Target, ADP-ribosylation factor-like protein 2 from Mesangiospermae: MGLLSIIRKIKRKEKEMRILMVGLDNSGKTTIVLKINGEDTSVISPTLGFNIKTISYQKYTLNIWDVGGQRTIRSYWRNYFEQTDGLVWVVDSSDLRRLDDCKMELDNLLKEERLSGASLLIFANKQDIKGALTPEEIAKVLNLENMDKTRHWKIVGCSAYTGEGLLEGFDWLVQDIASRIYMLD

Starting design, an 80-residue minibinder: SKKALLKLIKREIKRAIKNAKRTRNRARRLNYNIYKFLVKRDGKKKLKEYKKEYKKNLRFINANFEKKVKEIRELEREAQ

Here is the predicted structure of the unmutated complex.
């Protein structure tokens, strides 16, 4: 192993992607994190404050902050905004009664200048549930077509239970972050 | 030259560990502040649950830091 190879490995250990996972309570955030990391999803405790996961994904290290979604905790989301490379917004596509709240909270989140450079991935989760809105319908509710043109974003339909859509979403997010931040020669 | 590359490696090791310490310290601070907030809001009724989550997160933060430093130090040893 050459000395230049060692220098490259050290620099890669510093090239971490910080990902903030947010969404209303019961949106399935923690299940998504466990599923993508290949962990057991049969026992999920409610996230009272936050959980941290460090995941190796392709050649990158993802530092995922899974933050509690209860209303009384949302004021603390601001504490996690600094140096966020990717923002994942998780929507319960089957919970039609809270979609207005979901839109309001996403709008408030996107007003934050500290998140202005972050790539935005929206998971329209729970697509396995009968009656769930399609990703296209969720995009209309969230008014995504009027997103600030400087924000890179994508919406992906998924199910944390089946795993469908999760890799598609994270592949996009990681590639979008990498293309913007880590000059891939 | 080999000497110049070894000097660069030592500099990069030092910087990487310093950055890892900064990340750990920030995460520790946030973990404690959230725990303190939850206890203040809800009092003793949920203290055990909040303390359990706080300790679990602290363990993960410390372990992630220790794993990262170990990996960085191993790269330093490979260069020698």

Two binder helices lay across a site running from the target's N-terminal helix (Leu3 to Glu14), over strands bearing Glu16, Arg18, Ile52 and Trp65, to the Leu48–Phe50 loop and the helix carrying Tyr76 and Tyr80. All structures and binding outcomes were computed, and none was measured. Each mutant was made from, and compared with, the best design so far, called the incumbent. Residues below belong to the binder unless assigned to the target.

## Mutant 1

Changing Asn31 to Ile and Glu78 to Tyr left predicted binding flat. Ile31 rested against target Phe50, as Asn31 had. Glu78 had grazed target Ile6, whereas Tyr78 lay against target Met1. The starting design remained the incumbent.

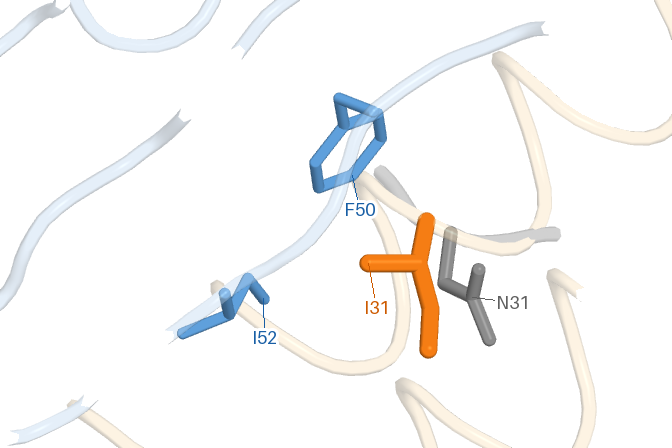
Asn31 to Ile beside target Phe50 and Ile52, with the old side chain gray, the new one orange and target residues blue. These views use one predicted model apiece and draw its polar contacts as dashes; the description keeps to bonds found in a majority of the models.

## Mutant 2

With Lys56 to Gln and Glu78 to Thr, the binder's modelled hold was essentially unchanged. Gln56 gave up a marginal contact with target Asn51, while Thr78 settled against target Ile6. Both original side chains were peripheral, which may explain the tolerance.

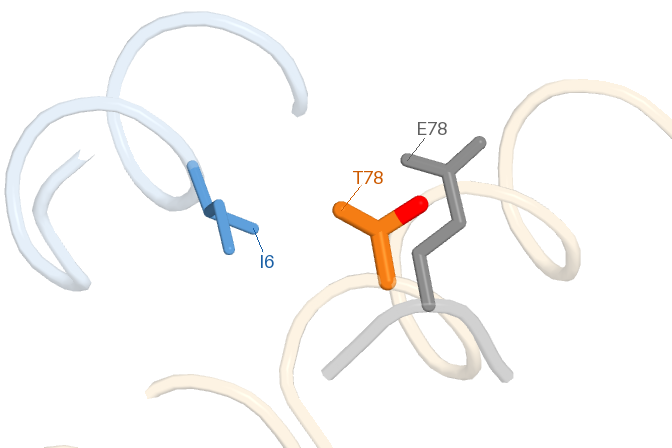
Glu78 to Thr beside target Ile6.

## Mutant 3

For Asn31 to Tyr with Leu75 to Val, predicted affinity declined from the incumbent's. Asn31 had touched target Phe50, and Leu75 target Lys9 and Ile10. The mutant could not be placed reliably, so crowding by tyrosine and lost reach with valine remained conjectures. Neither mutation was kept.

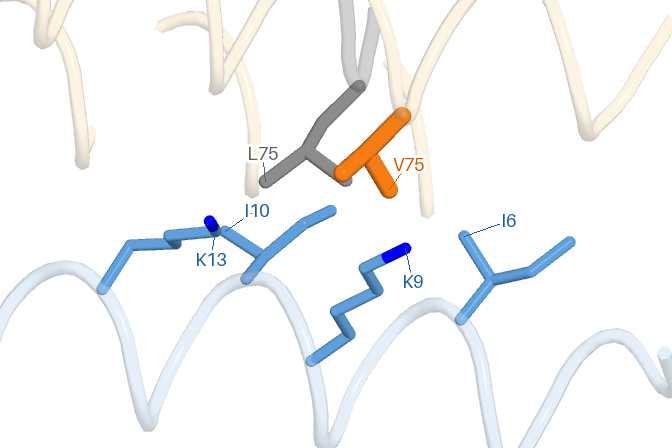
Leu75 to Val near target Ile6, Lys9, Ile10 and Lys13.

## Mutant 4

When Ile34 to Leu and Glu53 to Phe were applied, computed binding stayed level. Leu34 still met target Phe50 and Tyr76, but no longer Tyr80. Phe53 replaced hydrogen bonds to the backbone of target Leu48 and Gly49 with broader packing along that loop, apparently an even trade.

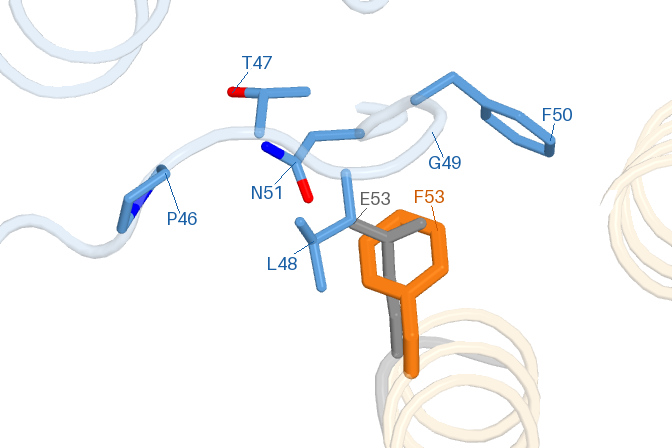
Glu53 to Phe beside target Leu48, Gly49 and Phe50.

## Mutant 5

In the mutant combining Ala27 to Gln and Asn57 to Arg, the predicted hold was about the same. Gln27 added target Ile52 to the existing Trp65 contact. Position 57 moved its hydrogen bond from the backbone of target Phe50 to that of Leu48, where Glu53 lost one.

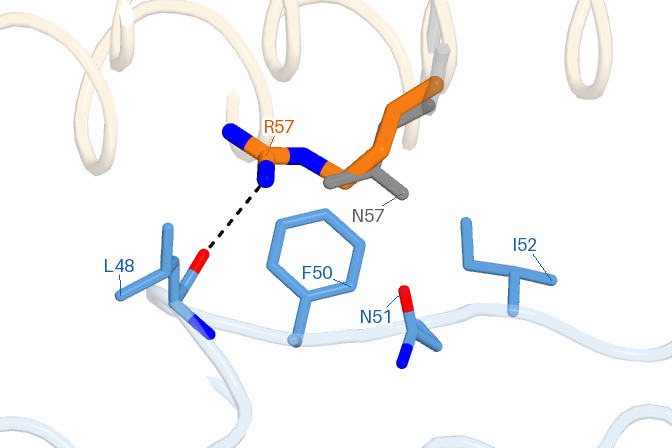
Asn57 to Arg near target Leu48, Phe50 and Ile52.

## Mutant 6

Arg26 to Leu brought no real departure from the incumbent's predicted affinity. It removed a positive charge near target Arg18 and added packing against target Trp65, but sacrificed a hydrogen bond to target Gln83. These effects may have cancelled.

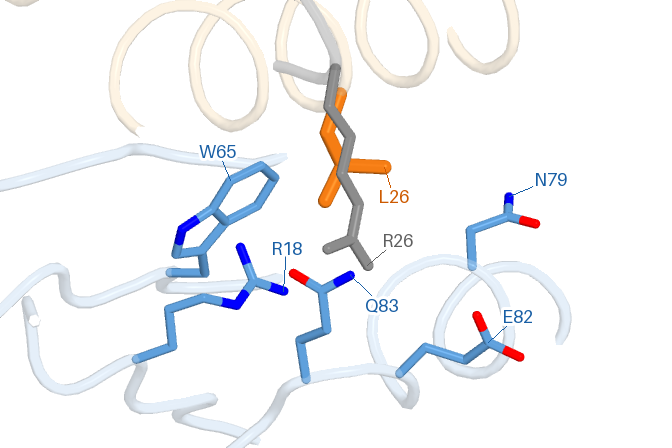
Arg26 to Leu among target Arg18, Trp65 and Gln83.

## Mutant 7

Introducing Phe37 to Arg and Glu53 to Asn left modelled binding flat. Arg37 stayed against target Tyr76, exchanging contact with target Ile73 for a hydrogen bond to target Asn79. The shorter Asn53 still bonded to the target backbone at Leu48, though not at Gly49.

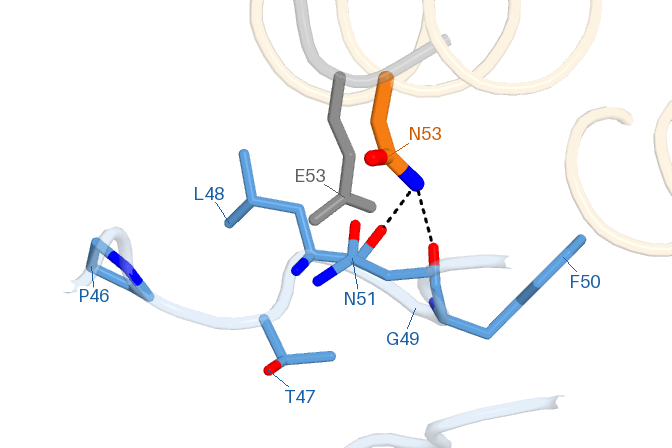
Glu53 to Asn beside target Leu48, Gly49 and Phe50.

## Mutant 8

With Arg15 to Gln and Ala27 to Ile, the expected hold was similar to the incumbent's. Neutral Gln15 lost the salt bridge to target Glu14, while Ile27 met target Trp65 as alanine had. Either the bridge mattered little or packing offset its loss.

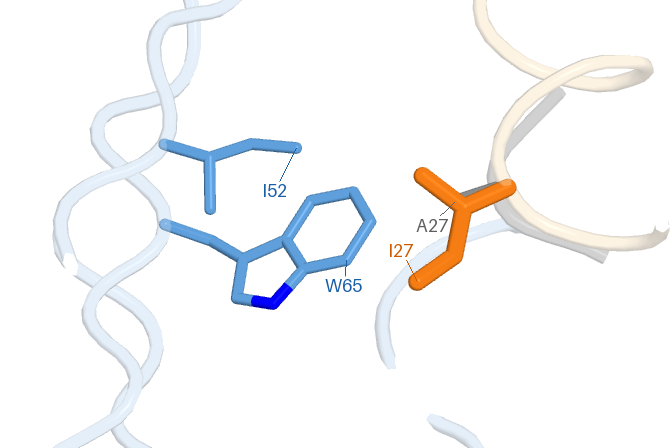
Ala27 to Ile beside target Ile52 and Trp65.

## Mutant 9

For Arg41 to Ile with Ile61 to Glu, computed affinity roughly matched the incumbent's. Position 41 lost its hydrogen bond to target Thr72, and position 61 largely withdrew from target Ile52. The contacts did not explain why these losses were tolerated.

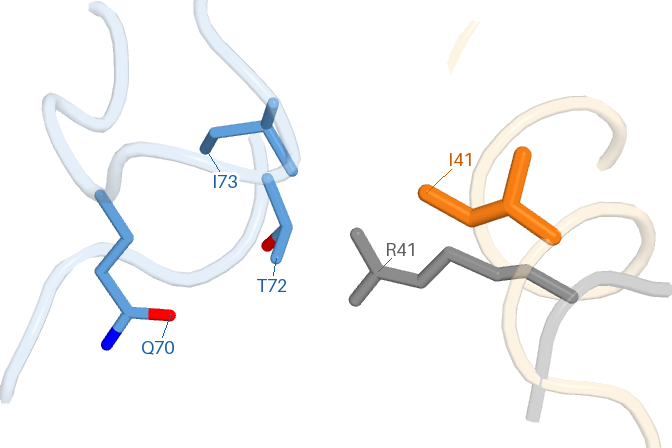
Arg41 to Ile near target Gln70, Thr72 and Ile73.

## Mutant 10

Changing Leu38 to His and Lys68 to Arg kept predicted binding level. His38 traded nonpolar contact with target Leu48 and Ile73 for a hydrogen bond to the Leu48 backbone. Arg68, still positive, preserved the salt bridge to target Glu16 and the bond to the backbone of target Lys13.

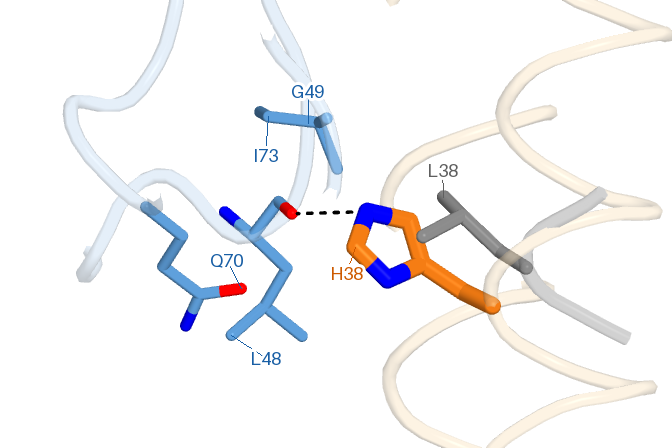
Leu38 to His near target Leu48 and Ile73.

## Mutant 11

In the mutant pairing Ala27 to Gln with Asn31 to Leu, the modelled hold was effectively unchanged. The positions kept their respective target partners, Trp65 and Phe50, suggesting that neither aromatic contact required the original side chain.

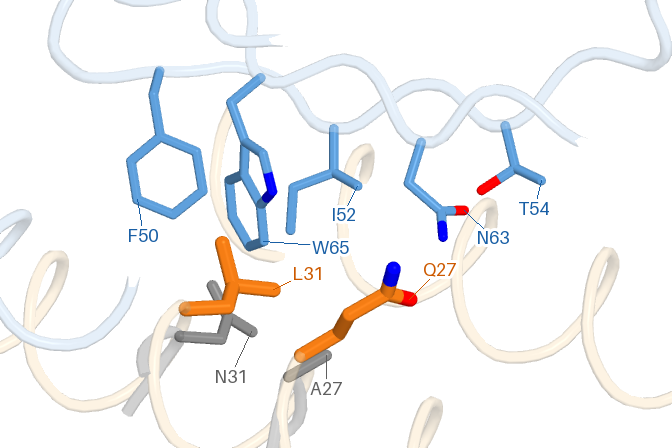
Ala27 to Gln and Asn31 to Leu near target Phe50, Ile52 and Trp65.

## Mutant 12

Predicted affinity after Ala79 to Ile stayed close to the incumbent's. Both side chains rested on target Ile6, and the added bulk found no new partner.

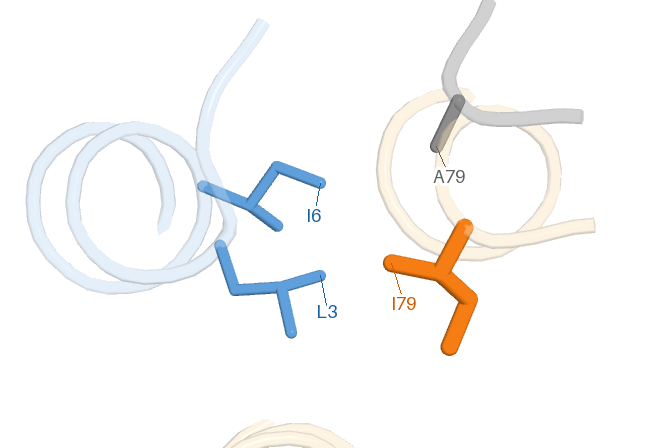
Ala79 to Ile beside target Leu3 and Ile6.

## Mutant 13

When Glu49 to Leu was applied, computed binding stayed flat. Either side chain only brushed target Leu48, so leucine probably buried little surface. The starting design was still the incumbent.

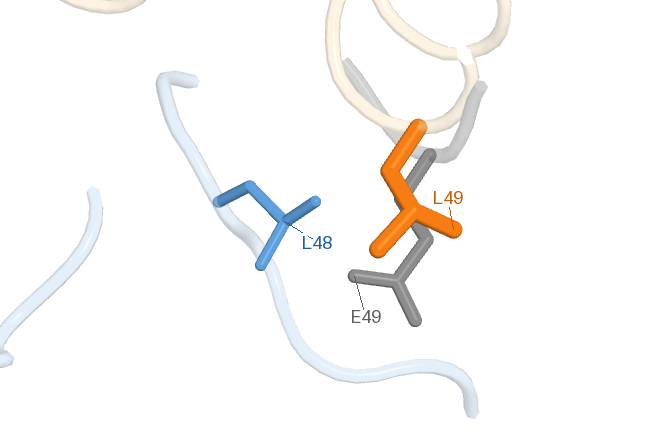
Glu49 to Leu beside target Leu48.

## Mutant 14

With Glu12 to Leu, the predicted hold was far stronger. Glu12 had placed a negative charge near target Glu14, whereas Leu12 nestled against target Ile7 and Lys11. Neighboring contacts also formed, including Ile9 with target Ile10. This single mutation probably both relieved repulsion and extended the nonpolar seam along the target's N-terminal helix. The mutant became the incumbent.

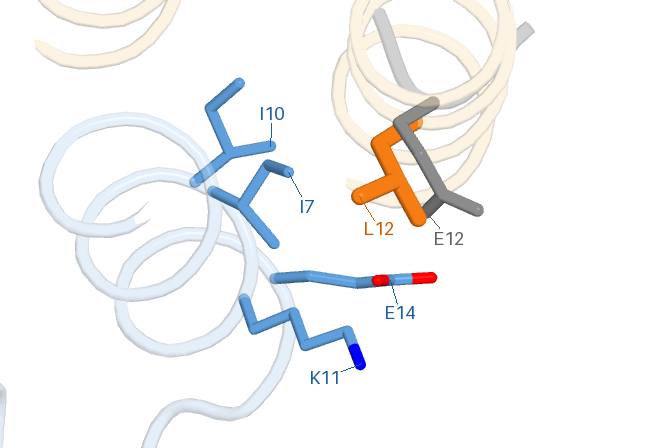
Glu12 to Leu among target Ile7, Ile10, Lys11 and Glu14.

## Mutant 15

For Arg26 to Trp with Asn57 to Gln, predicted affinity improved on the incumbent's. Arg26 had formed a salt bridge with target Glu82 but sat near the like-charged target Arg18. Trp26 spread across target Arg18, Ile52, Asn63, Trp65 and Gln83, and hydrogen-bonded to target Thr84. Nearby, Thr23 gained hydrogen bonds to target Glu16 and Arg18. Gln57 stayed against target Phe50 without the earlier backbone bond.

Since leucine at position 26 had made no difference in the starting design, the broad indole ring plausibly offered more than charge removal, although its effect was not isolated. Both mutations were carried forward.

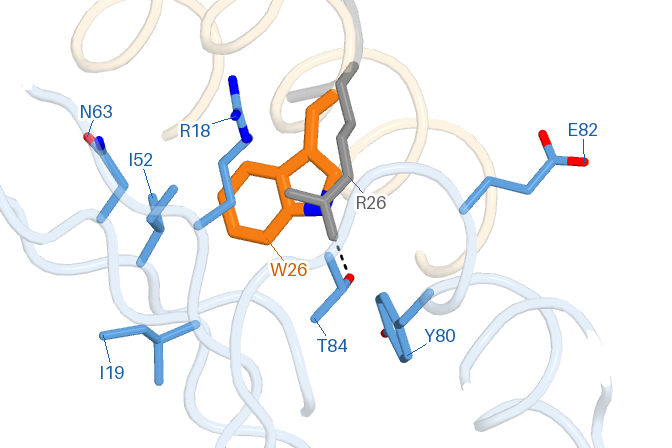
Arg26 to Trp near target Arg18, Asn63, Glu82 and Thr84, with the old binder superimposed on the new pose.

## Mutant 16

Introducing Ile13 to Thr and Asn64 to Arg raised modelled binding. Arg64 kept the hydrogen bond to target Thr54, added one to target Asn63 and formed a salt bridge with target Glu16. Thr13 retained little of isoleucine's contact with target Ile10. Arginine's reach and charge thus seemed the likelier cause, though neither mutation was tested alone. Both entered the incumbent.

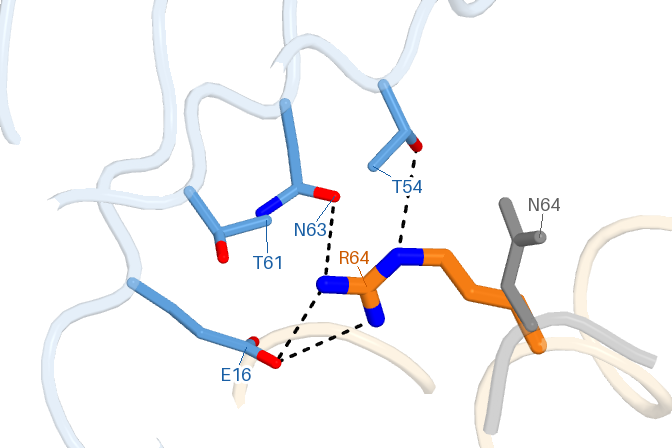
Asn64 to Arg among target Glu16, Thr54, Thr61 and Asn63.

## Mutant 17

With Leu6 to Val and Thr23 to Leu, the computed hold was far weaker. The shorter Val6 scarcely reached target Leu3. Leu23 still touched target Arg18 but, lacking a hydroxyl, lost the hydrogen bonds to target Glu16 and Arg18. Trp26 also parted from target Ile19, Leu20 and Asn63. Disruption on the strands was a plausible cause, but Val6 may have contributed. The incumbent was retained.

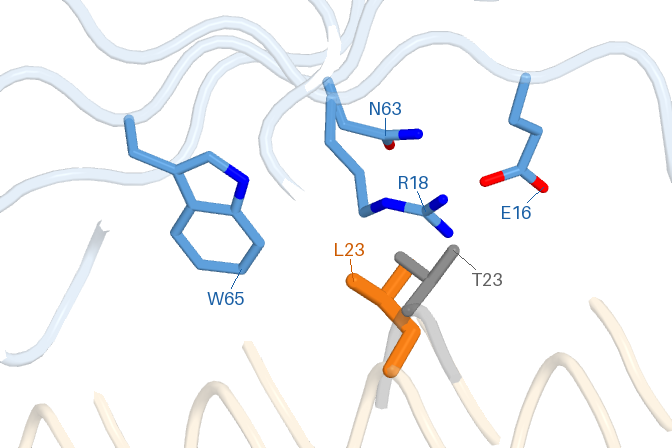
Thr23 to Leu among target Glu16, Arg18, Asn63 and Trp65.

## Mutant 18

For Thr23 to His with Leu75 to Gln, predicted affinity fell far below the incumbent's. No dependable bound arrangement emerged, so the new contacts were unknown. Histidine may have fitted poorly where threonine bonded to target Glu16 and Arg18, or polar glutamine may have failed to replace leucine against target Lys9 and Ile10. Neither was kept.

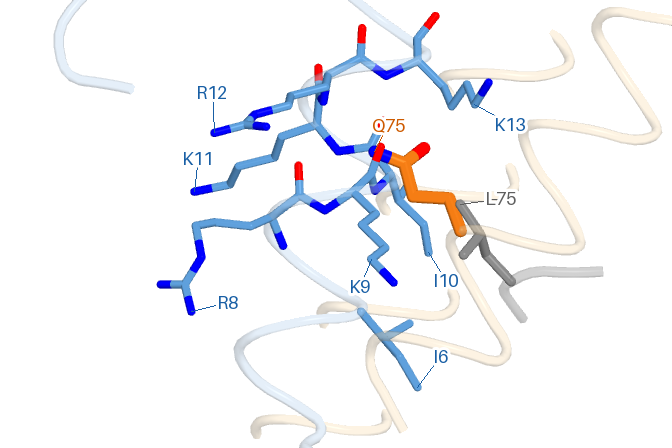
Leu75 to Gln near target Lys9, Ile10 and Lys13, with the mutant superimposed on the earlier design's pose.

## What the predictions favored

Mutant 16 was best overall, combining Glu12 to Leu, Ile13 to Thr, Arg26 to Trp, Asn57 to Gln and Asn64 to Arg. Its interface was confidently modelled, and its predicted binding was far better than the starting design's.

Final design: SKKALLKLIKRLTKRAIKNAKRTRNWARRLNYNIYKFLVKRDGKKKLKEYKKEYKKQLRFINARFEKKVKEIRELEREAQ

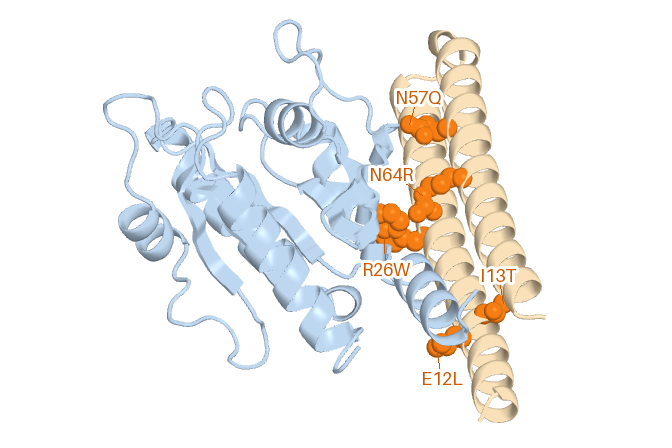
The final complex, with the target pale blue, the binder pale orange and side chains differing from the start as orange spheres.

Along the target's N-terminal helix, the predictions favored a nonpolar face comprising Leu5, Leu6, Leu8, Ile9, Leu75 and, on the clearest evidence, Leu12. On the strands, paired mutations pointed to a large aromatic at position 26, a small hydroxyl-bearing residue at 23 for target Glu16 and Arg18, and a long positive side chain at 64, joining Lys68 at target Glu16. Leu30, Ile34 and Phe37 covered the target's aromatic patch of Phe50, Trp65, Tyr76 and Tyr80, around which most substitutions changed little.

The predictions disfavored a negative charge at position 12, beside target Glu14. They also argued against enlarging Thr23, shortening Leu6, placing tyrosine at 31, and making Leu75 smaller or polar, although each of these was tested only alongside another mutation.